User: A phenylalanine sits in a loop beside the helices of a site on the putative ribosomal RNA large subunit methyltransferase H from Methanomicrobiales. What suits a minibinder here?

Target: MRFRIVAVGKIKEPYLKDGIAEYAKRLSGSAVLEITEVADEPLPNRDREAEAARILDREGERILGAIQPGETVVLLDVGGSMWSSEELAGIIRENALAGRSRIAFVIGGTLGAAPAVRARADYRWSLSRATFPHQIVRLLVAEQVYRAVRIIRGEAYHR

Starting binder: GYYDEEDQELFGRFLRQAYRHYREEENEYYRNRDEGDEERRRQFREARRFFRRLFRQYGLPPL

Structure prediction before any mutation:
């Protein structure tokens, strides 16, 4: 299995970089976890819908350009389905069994993700109904992928 | 292949660092303001609820 996190913006906090790298390291030997960052856009000083839509479209184009051919796309979206760790493990396992061994987890910017990104997504996943720092979402996704892989391996080992 | 107590402790350490960082951001916001605006107050409340939910959901020691 090859997992990618495709995210808008750079992580600035060392502890977040360290946490994500630690989960990638602990996954090694079972799966690959890679991070792809695409450029964010500056937020407008005033709350203007037209400017927000243009920001979303530009960030969306970068996201779509970063998605590799044949990847299953899981969009992190507050409006998506709230999965348990077992449900995420099930989704990963089912895609692997179907020969879809590459999964990209997409994390939009501060304004969320463009409609075109939602249209491309094969799944929409919600960690929380709250909106807040997207950099923390990357750590949570890395940990949840690691946890899901441990569930899958534990199931195979004990069966 | 099991998600064990060491995995749990590691996750808890990263989440506590994230929570602390978020609380410092909230404290900084209010240092020069009595109340702040309604939207910012709501955002801080939602973030605290989110961290509490995560700690409960994953059985981590309380904040």
């Amino acid at each position: 299995m090859r997992f990618r996190i495709v995210a808008v913006g750079k992580i600035k906090e060392p502890y977040l970089k360290d946490g994500i790298a630690e989960y990638a390291k602990r996954l090694s030997g079972s799966a690959v976890l890679e991070i792809t960052e695409v450029a964010d856009e500056p937020l407008p000083n005033r709350d203007r819908e037209a400017e927000a839509a243009r920001i979303l479209d530009r960030e969306g184009e970068r996201i779509l350009g970063a998605i590799q051919p044949g990847e299953t796309v899981v969009l992190l979206d507050v409006g998506g389905s709230m999965w348990s760790s077992e449900e995420l493990a099930g989704i990963i396992r089912e895609n692997a069994l179907a020969g879809r061994s590459r999964i990209a987890f997409v994390i939009g910017g501060t304004l969320g993700a463009a409609p075109a990104v939602r249209a491309r997504a094969d799944y929409r996943w919600s960690l929380s109904r709250a909106t807040f720092p997207h950099q923390i979402v990357r750590l949570l996704v890395a940990e949840q992928v690691y946890r899901a892989v441990r569930i899958i391996r534990g199931e195979a080992y004990h069966r | 292949g099991y998600y064990d107590e060491e995995d749990q402790e590691l996750f808890g350490r990263f989440l506590r660092q994230a929570y602390r960082h978020y609380r410092e951001e909230e404290n900084e916001y209010y240092r020069n303001r009595d109340e702040g605006d309604e939207e910012r107050r709501r955002q801080f409340r939602e973030a605290r609820r989110f961290f509490r939910r995560l700690f409960r959901q994953y059985g981590l020691p309380p904040l």

Model: That residue, target F132, lies near nonpolar I136 and L140, while R26, E143 and R150 give the site charge. All structures here are computed, and each mutation's effect on binding is likewise calculated rather than measured.

User: What does D7A/H21L do in the binder's first helix?

Model: It is predicted to diminish binding sharply. Originally, D7 forms salt bridges with target R26 and R150 and hydrogen-bonds to Y146, while H21 touches target E13 and Y15. No reliable complex emerges afterward. Losing the aspartate's charge is a plausible cause, but neither mutation is isolated.

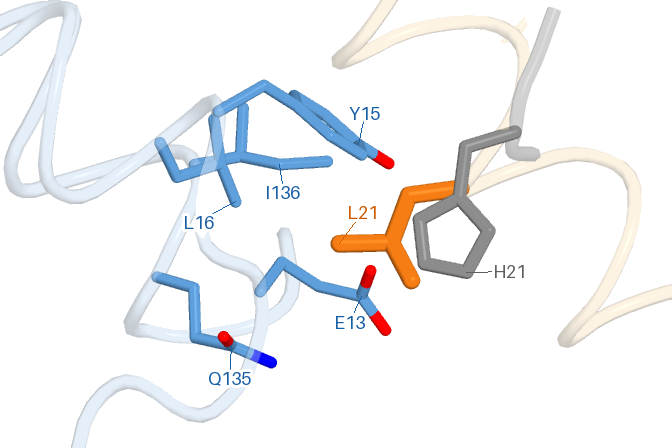
H21L, old side chain gray and new orange, with target E13, Y15 and I136 in blue. Throughout, dashed lines are the polar contacts of just the one model drawn; a bond that most other predictions lack is treated as absent in the text.

User: And Y3F/F51P?

Model: Predicted binding falls steeply, and the binder's placement becomes uncertain. In the opening loop, Y3 loses the hydroxyl suited to hydrogen-bonding with target E143 and R147. Proline replaces a ring resting on target I136 and may disrupt the second helix.

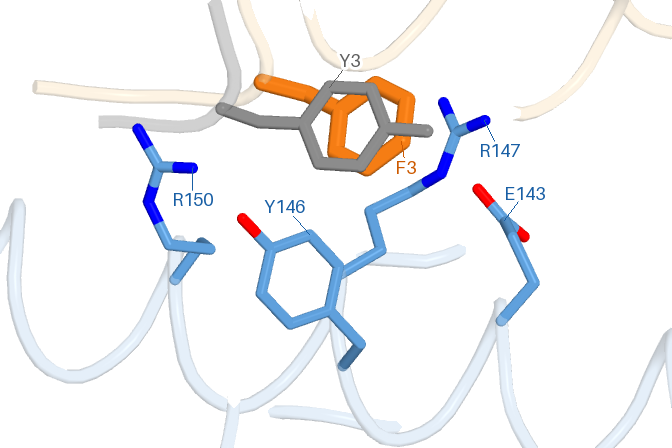
Y3F beside target E143, Y146 and R147.

User: What about L10F/F50M, one in each helix?

Model: This candidate is expected to diminish binding greatly. F10 keeps leucine's neighbours, but M50 retains only target F132, dropping S128 and L140. Binder F11 also leaves target L140, suggesting poorer coverage of the nonpolar patch.

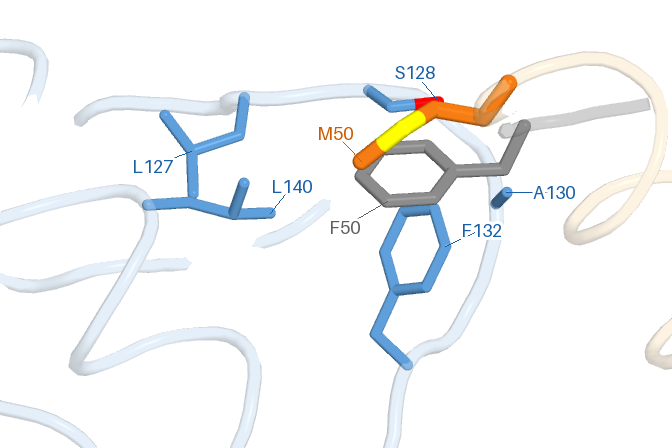
F50M with target S128, F132 and L140.

User: How does G1D/Q17W fare?

Model: Modelled binding diminishes. In the first helix, W17 reaches beyond target Y15 to E13 and L16, but binder A18 and H21 lose that tyrosine, perhaps crowded out. Position 1 also loses its backbone hydrogen bond to target R150.

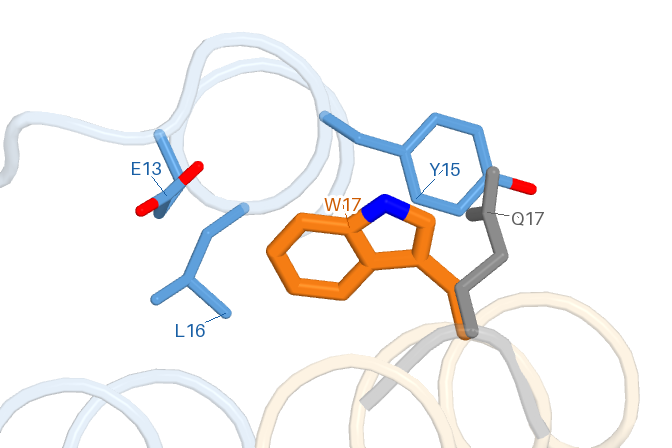
Q17W near target E13, Y15 and L16.

User: And D7V/F14S?

Model: A large loss of binding is predicted, with no dependable arrangement of the complex. Valine cannot make D7's salt bridges, and serine lacks the ring that F14 lays against target D18, G19 and L139. Either could be responsible.

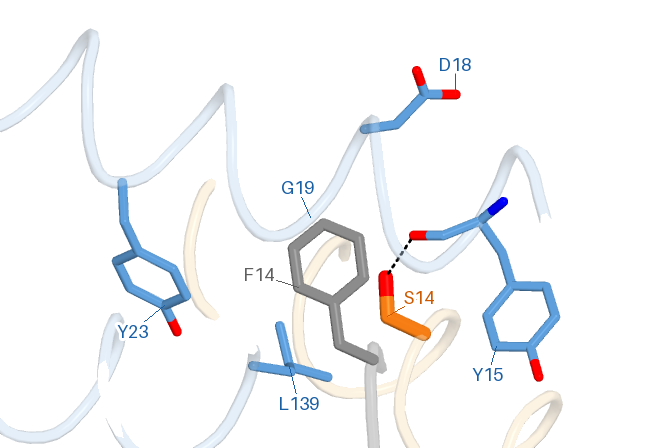
F14S facing target D18, G19 and L139.

User: What happens with L10R/L54T?

Model: Predicted binding is essentially unchanged, so the start remains the best design so far. R10 gains a salt bridge to target E22 but approaches positively charged R26, while T54, in the second helix, leaves target L140. Gains and losses may cancel.

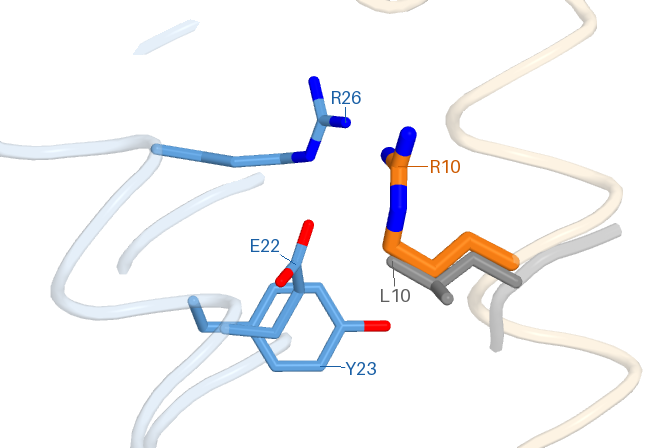
L10R with target E22, Y23 and R26.

User: And F11L/R53E?

Model: Binding is expected to hold steady, and neither mutation is kept. The smaller L11 retains target E143 but loses L140. Position 53, in the second helix, only grazes the target either way.

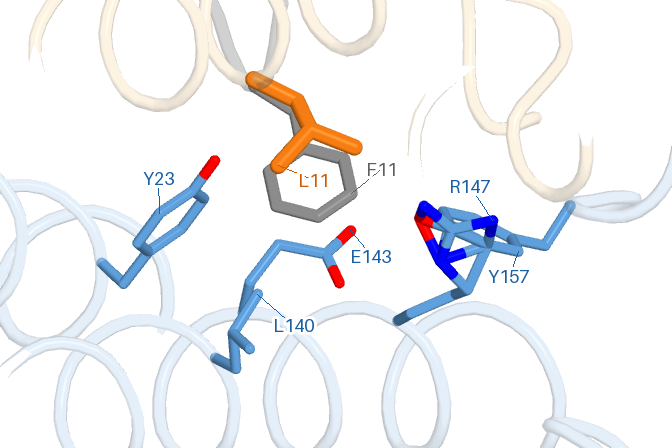
F11L near target L140 and E143.

User: What of R53D/G59D?

Model: This pair is predicted to boost binding and becomes the best design so far. R53 only brushes target M82 and S128, and neither D53 nor loop position 59 makes a lasting contact, so the contacts leave the gain unexplained.

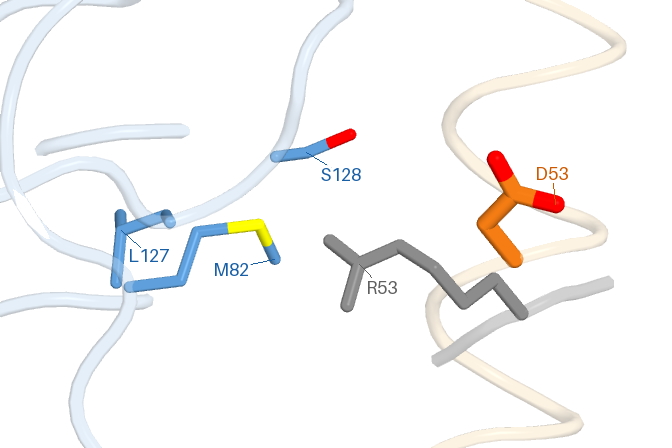
R53D beside target M82, L127 and S128.

User: On that design, what does L10N/A18M do?

Model: It greatly diminishes computed binding. L10 rests against target Y23 and R26, which polar asparagine scarcely reaches. Farther along the first helix, M18 adds target L16 and L139, yet binder E6 loses its salt bridge to target R26. Lost leucine packing or methionine's bulk may be to blame.

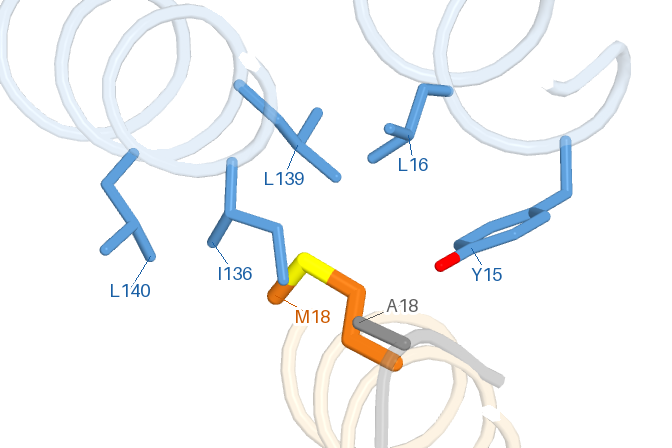
A18M among target Y15, L16, I136 and L139.

User: How about Q43Y/L54I in the second helix?

Model: A boost in binding is predicted, and both carry forward. I54 keeps target L140 and adds L127, perhaps because its branching fits better, while Y43 skims target P133. Binder L15 now meets target L140, and binder D53 hydrogen-bonds to target S128. The credit cannot be divided.

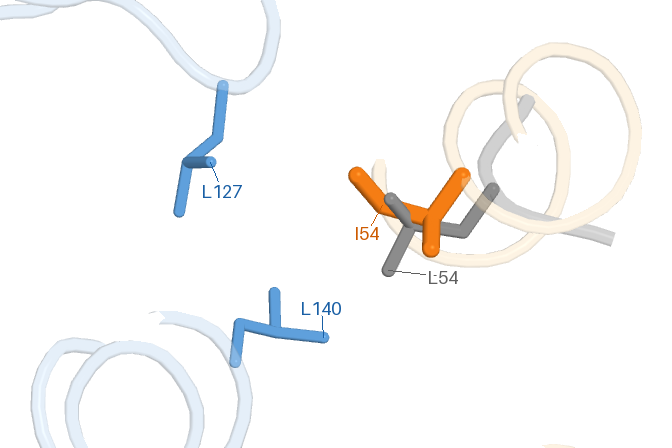
L54I with target L127 and L140.

User: And E9Q/Y22H in the first helix?

Model: Modelled binding stays about level, so this candidate is set aside. Position 9 remains off the interface. H22 gives up tyrosine's contact with target P133, possibly offset by a hydrogen bond from binder H21 to target E13.

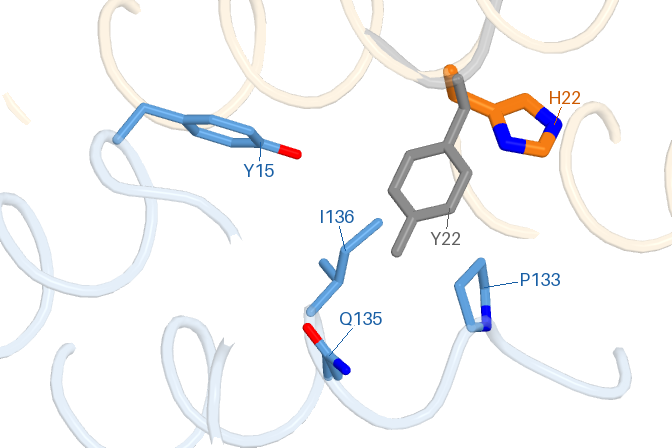
Y22H near target Y15, P133 and I136.

User: What does G1S/F51Y do?

Model: It is expected to boost binding, giving a new best design so far. Position 1 trades a backbone hydrogen bond with target G154 for contact with I151, and the ring at 51 shifts from target I136 to F132. Binder Y2 also settles against target R150 and Y157. Better packing in either region could explain the gain.

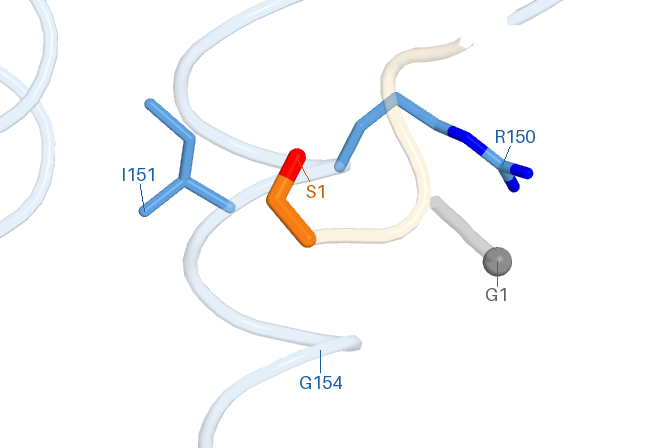
G1S near target R150, I151 and G154, with the old binder overlaid on the new pose.

User: And Y3K/R49E?

Model: Binding is predicted to diminish. Lysine loses Y3's hydrogen bonds to target E143 and R147 and all its ring contacts. In the second helix, R49 lies against target R129 and A130, whereas glutamate merely brushes A130. New polar contacts elsewhere apparently fail to compensate.

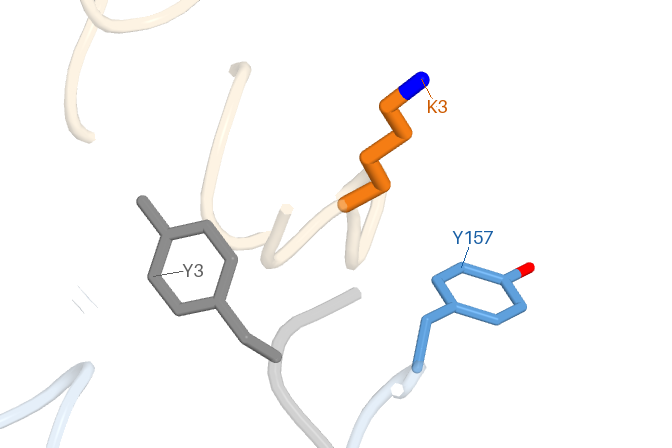
Y3K with target Y157, the old binder superimposed on the new pose.

User: What about R49Q/F50R?

Model: Computed binding drops. Q49 lets go of target R129 and A130. R50 keeps target F132 but loses I136 and L140, which probably suit a nonpolar ring better than a charge.

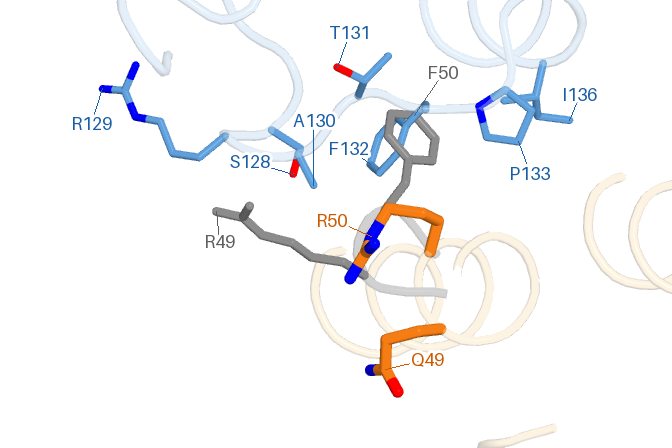
R49Q/F50R beside target R129, A130, F132 and I136.

User: And F11Q/F14L?

Model: These mutations diminish predicted binding. Q11 hydrogen-bonds to target Y23 but leaves L140, while L14 keeps target G19 and L139 but loses E22 and Y23. The new bond seems insufficient to replace the aromatic packing.

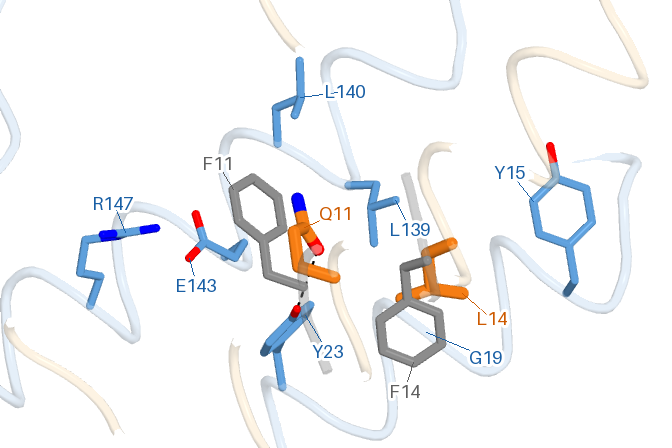
F11Q/F14L with target G19, Y23, L139 and L140.

User: How does F14L/R49E compare?

Model: It is predicted to diminish binding against the best design so far. L14 loses target E22, and E49 loses target R129 despite their opposite charges. Binder Y51 also leaves target F132. Reduced packing is a likely cause, though neither mutation is tested alone.

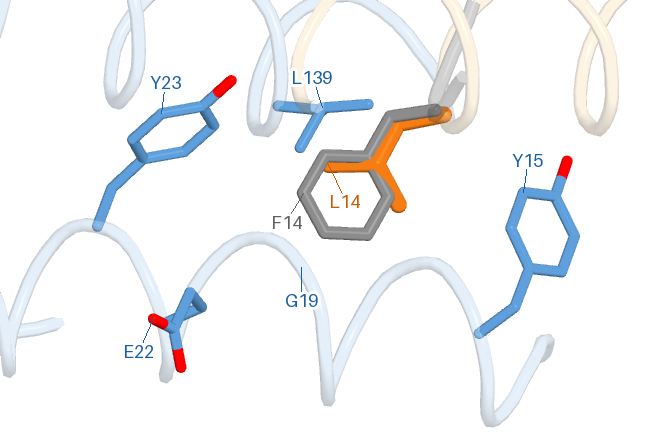
F14L among target G19, E22, Y23 and L139.

User: Which design is best overall?

Model: The one carrying G1S/Q43Y/F51Y/R53D/L54I/G59D, which has a confidently modelled interface and is predicted to bind far better than the start.

Its sequence: SYYDEEDQELFGRFLRQAYRHYREEENEYYRNRDEGDEERRRYFREARRFYRDIFRQYDLPPL

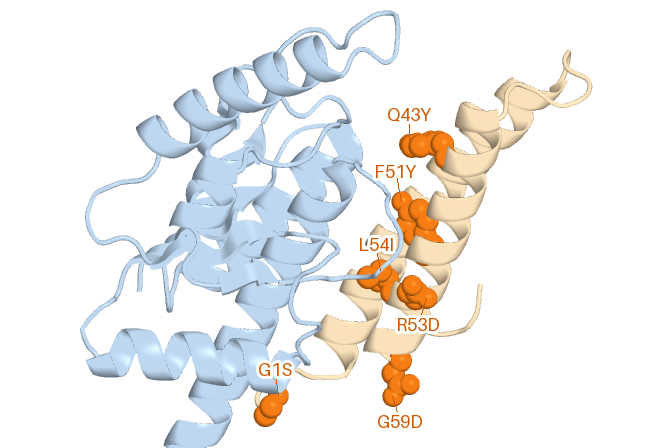
The final complex, target pale blue and binder pale orange, with mutated side chains as orange spheres.

User: So what does this target want?

Model: Since mutations come in pairs, individual preferences are inferences. At the charged end, the predictions favor binder Y2 against target R150 and Y157, a hydrogen-bonding tyrosine at 3 for target E143 and R147, and aspartate at 7 for target R26 and Y146.

Along the first helix, they favor leucine at 10 against target Y23 and R26, a nonpolar residue at 11, phenylalanine at 14 over target G19 and L139, and small alanine at 18. In the second, they favor arginine at 49 along target R129 and A130, aromatic rings at 50 and 51 around target F132, and isoleucine at 54 against target L127 and L140. Aspartates at 53 and 59 and serine at 1 also accompany predicted gains.

The predictions argue against removing D7's charge, putting proline in a helix, replacing the rings at 3, 14 or 50, and adding bulk at 17 or 18, where extra contacts come with weaker modelled binding.